Researcher: The target is an MmcQ/YjbR family DNA-binding protein.

Target sequence: MTLFDRKTFDRVLGEWPGVRFVDQWDSHVAKVGDKVFAVLGEREDWRLVVKCSEESFEILTSLEGIAQAPYFAKRKWISIGDHSPLEQEELEHYVRRSYELVAAGLTKKLRGELGIVIDNAPRL

Starting minibinder: QSAIFERLEEELERLARSGTPAIRRALRKILKRLRKAKAKGNPDKAEEDDLFPALRIILRIARRRARRRRQ

Folding the sequences together gives this model.
Amino acid sequence: MTLFDRKTFDRVLGEWPGVRFVDQWDSHVAKVGDKVFAVLGEREDWRLVVKCSEESFEILTSLEGIAQAPYFAKRKWISIGDHSPLEQEELEHYVRRSYELVAAGLTKKLRGELGIVIDNAPRL
Amino acid sequence: QSAIFERLEEELERLARSGTPAIRRALRKILKRLRKAKAKGNPDKAEEDDLFPALRIILRIARRRARRRRQ
Repeated sequence: MTLFDRKTFDRVLGEWPGVRFVDQWDSHVAKVGDKVFAVLGEREDWRLVVKCSEESFEILTSLEGIAQAPYFAKRKWISIGDHSPLEQEELEHYVRRSYELVAAGLTKKLRGELGIVIDNAPRL
Repeated sequence: QSAIFERLEEELERLARSGTPAIRRALRKILKRLRKAKAKGNPDKAEEDDLFPALRIILRIARRRARRRRQ
């Protein structure tokens, strides 16, 4: 019933424009415009991996079960374990934020082609 | 407005004194960011999307822990 379940993960994320899934790295990977924005793995330190803002990174990694993700250290990626205190709605919020952050890095042309609408102001 | 921010700061400071080391670290970071936001007057999009959701999570955890300690 949570995003840690593959069917739920695909159902929730699959509604968003430009999202597709591929299995790689022994994991289930969600991409927008060929860019990874979420990874669903099986390891404790690689369970639900998402990009986050610097603000969110500093706060969330203070919580039990949430840590800087391996292999993504320079880009503020976190791994959220299934024993973390985040509830389903909070998990969905941060996966959505990851989608928005990654999609904001795509070209305006590609976002238009994929039907992606995010807010009107780049903040980077 | 100003009175609301001051009461929130007081509650966060109280929770920071009584929380676990992890909760205290998180609350201190939030307080620093909240004071910066208060100085601006209005929240920006990053605060709405990132800071306030994280604040709500930390408050929920800290309040739940405080209730358990009373029982």

Modeller: All structures and outcomes here are computed predictions about the interface, not measurements.

Researcher: The first variant makes three binder swaps: Ala22His, Pro53Arg and Ile61Val. Ala22 grazes the target's Ser62, Pro53 rests on its His93, and Ile61 on its Leu63 and Pro85. Which way, if any, does binding move?

Modeller: It is predicted to stay put, so the parent sequence stands. Arg53 adds a salt bridge to target Glu89 and packing on Tyr94, while the shorter Val61 loses Leu63 and His22 still only grazes Ser62. Gains and losses may cancel.

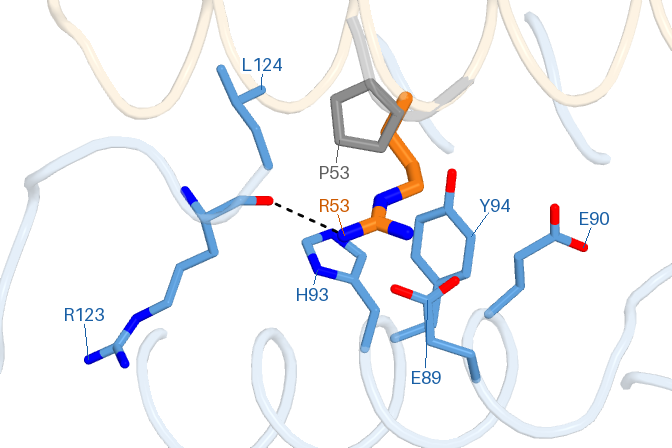
Pro53Arg near target Glu89, His93 and Tyr94, with the old side chain gray, the new one orange and target residues blue. These views use one predicted model apiece and draw its polar contacts as dashes; the text follows the consensus of the predictions, so the two can differ.

Researcher: Binder Ala26 skims target Ser62, Asp49 forms a salt bridge with Arg97 near Glu100's like charge, and Ile58 lies against Ile59 and Leu63. Do Ala26Tyr, Asp49Glu and Ile58Thr weaken the interaction?

Modeller: No, the modelled interaction is essentially unaffected, and the swaps are set aside. Tyr26 hydrogen-bonds to target Ser62, perhaps offsetting Thr58's fainter hydrophobic contact. Glu49 sheds both the salt bridge and the repulsion.

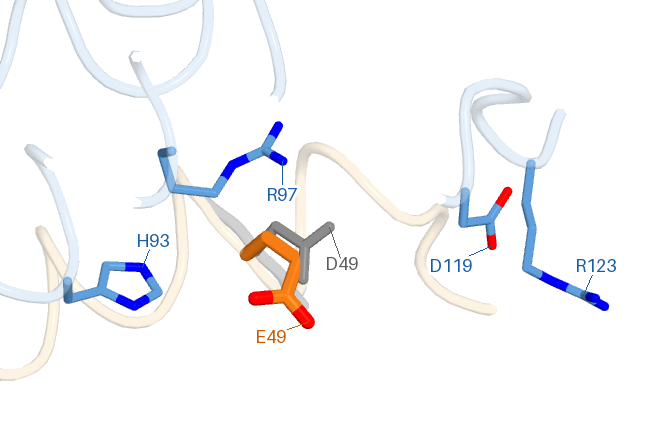
Asp49Glu beside target His93 and Arg97.

Researcher: Should I expect Lys29Met, Arg60Trp and Ile61Phe to boost binding? Binder Lys29 pairs with target Glu58, Arg60 with Glu87 and Glu90, and Ile61 touches Leu63 and Pro85.

Modeller: No, expect a steep decline, with no reliable bound arrangement predicted. Removing positive charges that face glutamates while adding bulky rings could explain it, but no single swap can be blamed.

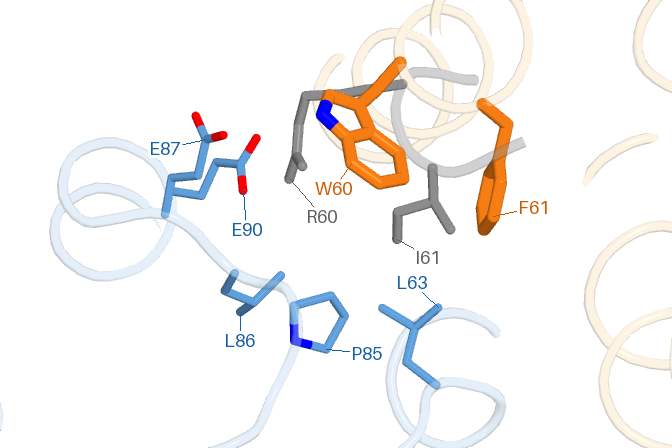
Arg60Trp and Ile61Phe overlaid on the parent's pose, near target Leu63, Pro85, Glu87 and Glu90.

Researcher: Binder Ile57, in helix 3, nestles against target Leu86, Glu90 and Tyr94. In what direction would Ile57Lys alone move binding?

Modeller: Sharply downward in the prediction, which finds no convincing way to dock it. Despite the nearby glutamate, this spot probably needs a hydrophobic side chain, since burying a charge against leucine and tyrosine is costly.

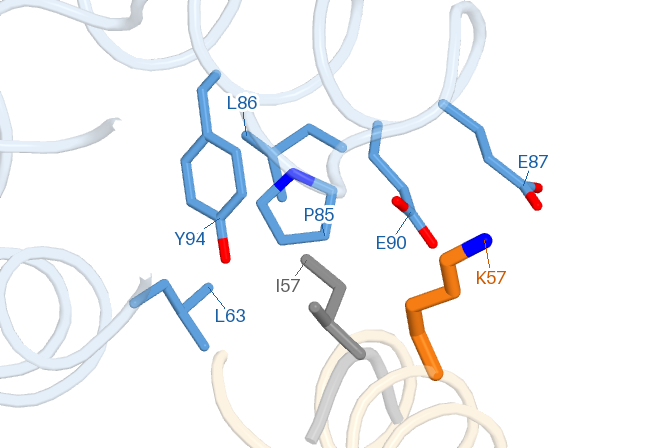
Ile57Lys overlaid on the parent's pose, among target Leu86, Glu90 and Tyr94.

Researcher: Do Lys29Arg, Asp49Pro and Arg60Ala weaken the interaction? The original residues form salt bridges to the target's Glu58, Arg97, and Glu87 and Glu90, respectively.

Modeller: Yes, the predicted weakening is large, and the placement is again uncertain. Alanine cannot replace arginine's salt bridges, and proline may distort helix 3. Both variants lacking Arg60 fare badly, though neither isolates it.

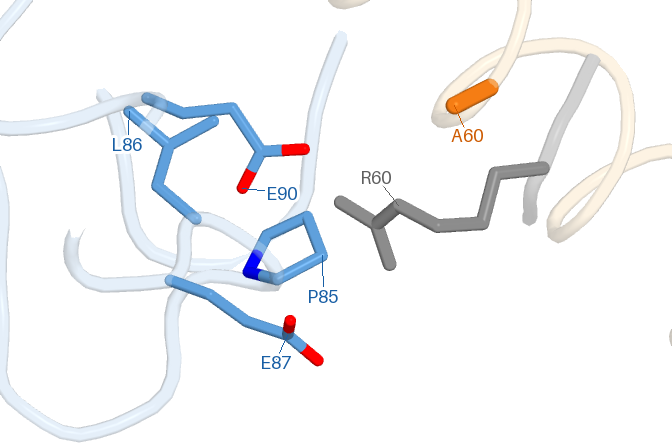
Arg60Ala near target Pro85, Glu87 and Glu90.

Researcher: Should I expect a boost from Pro53Val alone, where the binder's proline touches only target His93?

Modeller: Yes, a boost is predicted, and this becomes the parent sequence. Val53 fits against target Glu90, His93 and Tyr94, and binder Asp50 gains a hydrogen bond to His93. Valine also restores the backbone NH that proline lacks. Arginine does too, without a gain in its variant, so compact hydrophobic packing may be the advantage.

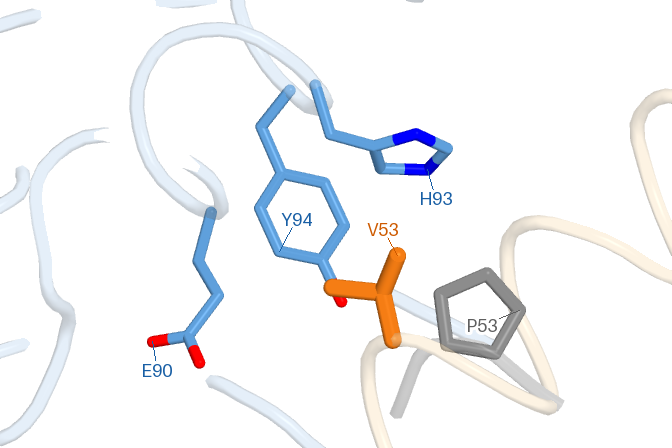
Pro53Val with target Glu90, His93 and Tyr94.

Researcher: Binder Ile30 contacts target Ile59, while Ala22 and Lys36 just brush Ser62 and Glu55. Where do Ala22Gly, Ile30Leu and Lys36Leu take binding?

Modeller: Computed binding holds about level, so none is kept. Leu30 preserves the Ile59 contact, as a similar hydrophobic residue might. Gly22 still brushes Ser62, and Leu36 gives up only a marginal contact.

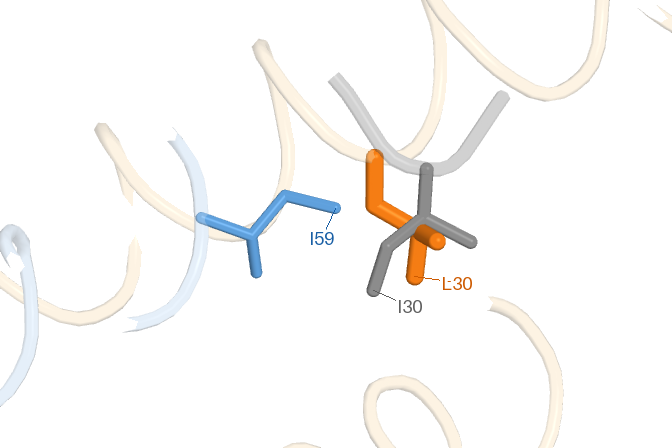
Ile30Leu next to target Ile59.

Researcher: Do Gly19Leu, Ala26Tyr and Asp49Ser weaken the interaction? Binder Gly19 sits in a loop with no lasting target contact, while Ala26 skims target Ser62 and Asp49 now only skims His93.

Modeller: Yes, the modelled interaction weakens. Tyr26 leans on target Ser62, Ser49 stays marginal, and binder Lys29 loses its hold on Glu58 and Ile59. Leu19 makes no contact, but replacing a flexible loop glycine might shift helix 2.

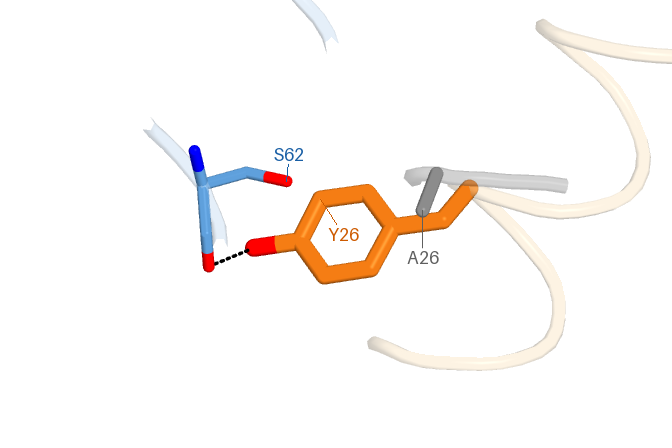
Ala26Tyr beside target Ser62.

Researcher: In this parent sequence, Ile58 only lightly touches target Leu63. Should I expect Ile58Lys to boost binding?

Modeller: No, expect a large predicted decline. Lys58 reaches target Ile59 and Leu63 and hydrogen-bonds to Ser62, but binder Lys29 loses Glu58 and Ile59. The added contacts probably cannot repay the cost of putting a charge on a hydrophobic patch.

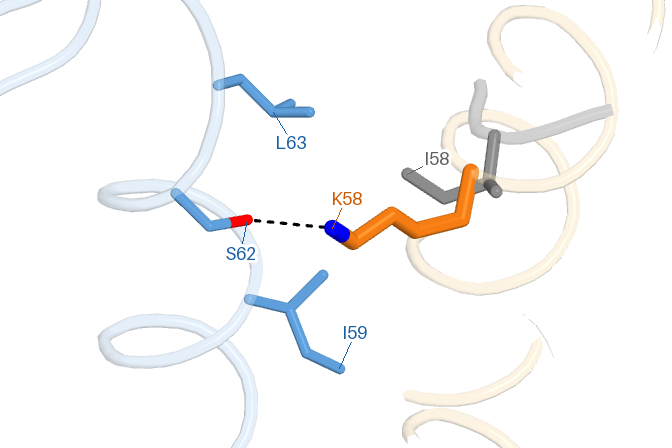
Ile58Lys among target Ile59, Ser62 and Leu63.

Researcher: Binder Arg33 rests against target Glu55, while Ser18 and Ala37 make no steady contact. Which way do Ser18Glu, Arg33Leu and Ala37Ile move binding?

Modeller: Upward, by prediction, and all three join the parent sequence. Leu33 keeps the packing on target Glu55, which gains a salt bridge from binder Lys36. Leucine may leave room for that pairing, though Glu18 and Ile37 could contribute without touching the target.

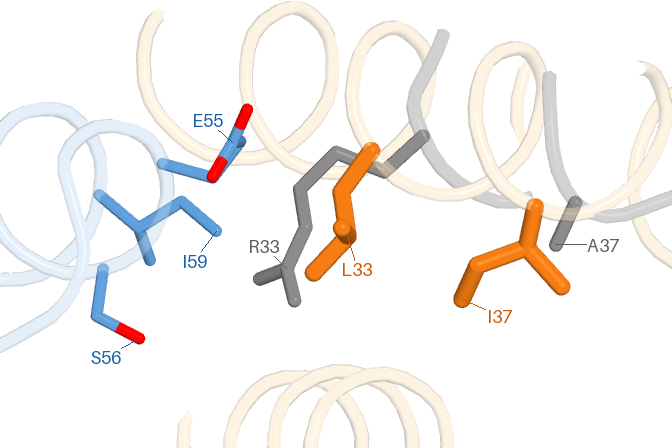
Arg33Leu and Ala37Ile near target Glu55, Ser56 and Ile59.

Researcher: Do Arg56Lys, Ile58Met and Ile61Leu weaken the interaction? Binder Arg56 pairs with target Glu89 and Glu90, Ile58 grazes Leu63, and Ile61 sits on Pro85.

Modeller: Yes, predicted binding weakens. Met58 presses on target Leu63 and Leu61 keeps Pro85, but Lys56 holds only Glu89, and binder Lys36 loses its salt bridge. Arginine's broad charged tip may span neighbouring glutamates better than lysine's.

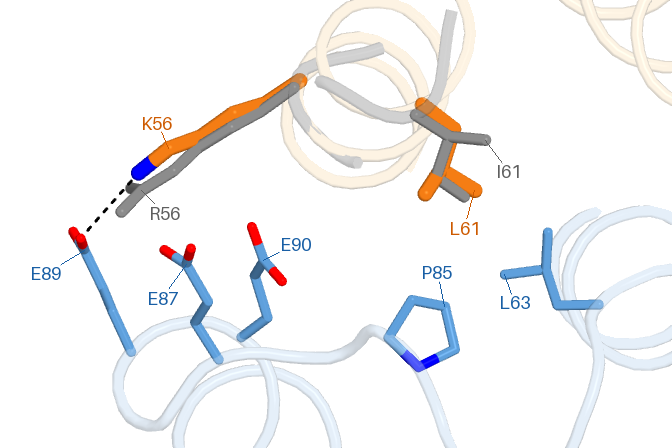
Arg56Lys and Ile61Leu near target Pro85, Glu89 and Glu90.

Researcher: Should I expect a boost from Leu33Phe, Asp50Asn and Arg56Asp? Binder Leu33 touches target Glu55, Asp50 engages His93 and Arg97, and Arg56 pairs with Glu89 and Glu90.

Modeller: No, a decline is expected. Phe33 spreads onto target Glu58 and Ile59, but neutral Asn50 loses the Arg97 salt bridge despite hydrogen-bonding to Ser56 and His93. Asp56 has no stable contact with the acidic patch. Lost charge pairing likely outweighs the extra packing.

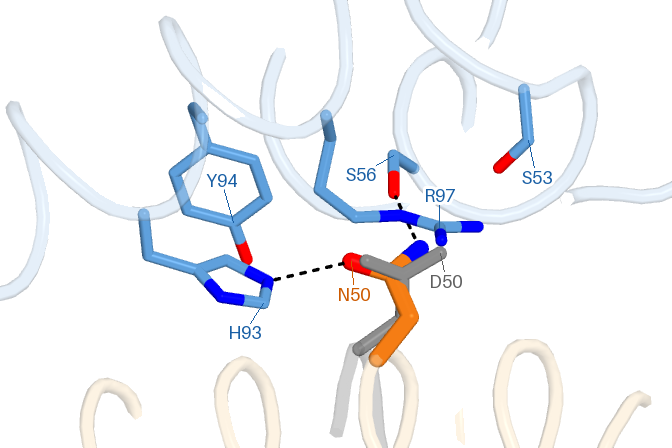
Asp50Asn near target Ser56, His93 and Arg97.

Researcher: Ile23Asp, Leu27Trp and Arg28Gln change helix 2 residues with no steady target contact. In what direction, if any, does binding move?

Modeller: The prediction moves upward, and this becomes the parent sequence. The new residues stay off the target too, although binder Ile61 regains target Leu63. The contacts do not really explain the gain; the helices may settle differently.

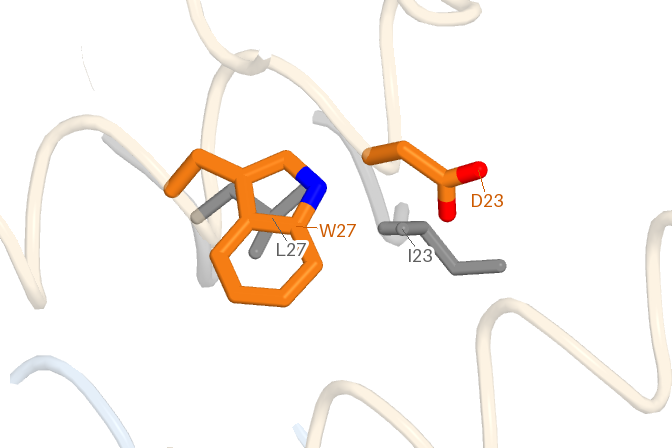
Ile23Asp and Leu27Trp, with no target residue close enough to draw.

Researcher: Does Ile61Gln weaken the interaction, given that this isoleucine lies on target Leu63 and Pro85?

Modeller: No, computed binding is essentially unchanged, and the parent sequence keeps isoleucine. Gln61 retains target Pro85 and loses Leu63, as valine does. This position seems more forgiving than binder positions 57 and 58.

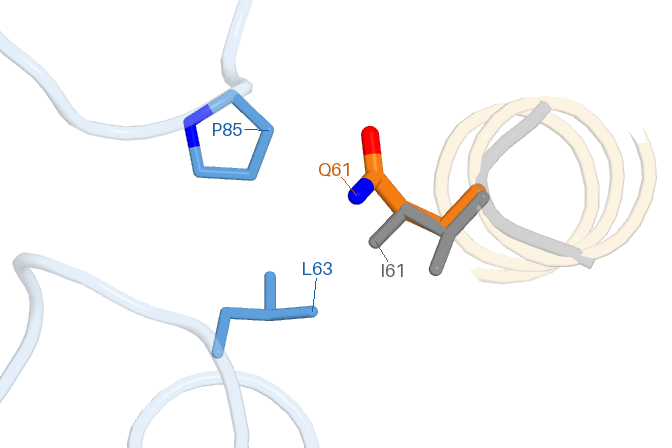
Ile61Gln beside target Leu63 and Pro85.

Researcher: Should I expect Glu6Met, Ala26Lys and Asp44Thr to boost binding? None of these binder residues now contacts the target consistently.

Modeller: No, the forecast is a decline. Met6 makes no contact, Lys26 reaches target Leu63 as binder Ile61 loses it, and Thr44 meets Asn120 in the target's tail. Binder Glu48 also pairs with Arg123 there. A charge beside Leu63 may be unfavorable, but the cause is unclear.

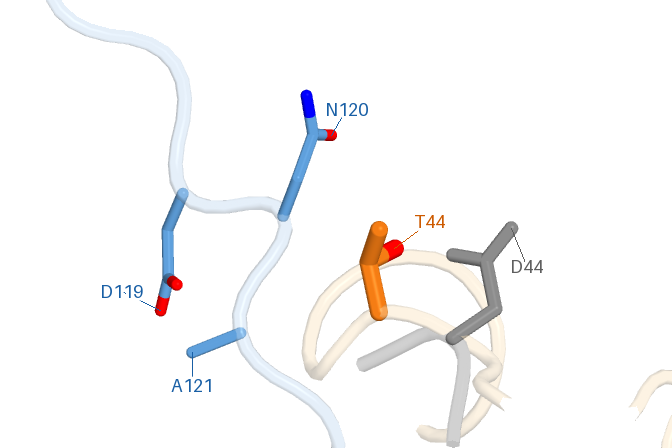
Asp44Thr near target Asp119, Asn120 and Ala121.

Researcher: Binder Ala46 rests on target Arg97, Asp50 engages His93 and Arg97, and Ile58 now sits against Ile59. Which way do Ala46Ser, Asp50Glu and Ile58Val move binding?

Modeller: Downward, as modelled, so the parent sequence stays. The longer Glu50 trades target His93 and Arg97 for hydrogen bonds to Ser53 and Ser56, close to Glu55's like charge. Ser46 and Val58 barely reach their partners. Aspartate's length may matter alongside its charge, though three swaps share this result.

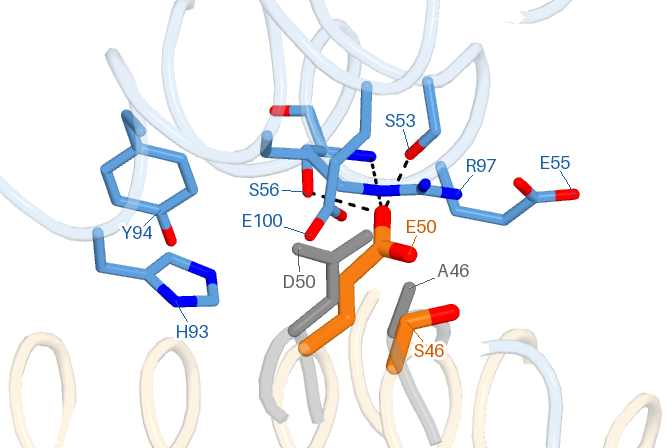
Asp50Glu and Ala46Ser near target Ser53, Glu55, Ser56 and Arg97.

Researcher: Which design comes out best overall?

Modeller: The one carrying Ser18Glu, Ile23Asp, Leu27Trp, Arg28Gln, Arg33Leu, Ala37Ile and Pro53Val. It is predicted to bind far better than the start, with a confidently modelled interface.

Final sequence: QSAIFERLEEELERLAREGTPADRRAWQKILKLLRKIKAKGNPDKAEEDDLFVALRIILRIARRRARRRRQ

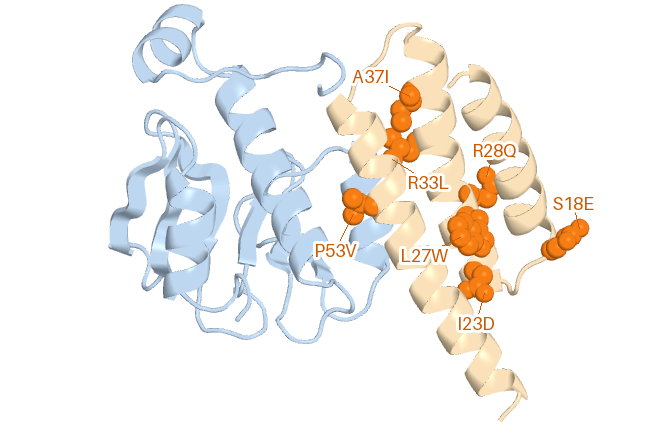
The final complex, target pale blue and binder pale orange, with side chains that differ from the start as orange spheres.

Researcher: What does this target want from a binder?

Modeller: The predictions favor a hydrophobic centre flanked by matched charges. Binder helix 3 supplies compact Val53 against target His93 and Tyr94, Ile57 against Leu86 and Glu90, and Ala54 and Ile58 against Ile59. Helix 2 adds isoleucine or leucine at 30, also on target Ile59, and Leu33 on Glu55.

Around that centre, they favor binder Arg56 and Arg60 facing target Glu87, Glu89 and Glu90, and binder Lys29, Lys32 and Lys36 facing Glu58 and Glu55. Short, acidic Asp50 suits target His93 and Arg97. Binder position 61, on target Pro85, accepts isoleucine, valine or glutamine.

They argue most directly against lysine at binder positions 57 and 58 and proline at 53. Combined swaps also caution against replacing Asp50, Arg56 or Arg60, and extra contacts alone do not ensure stronger predicted binding.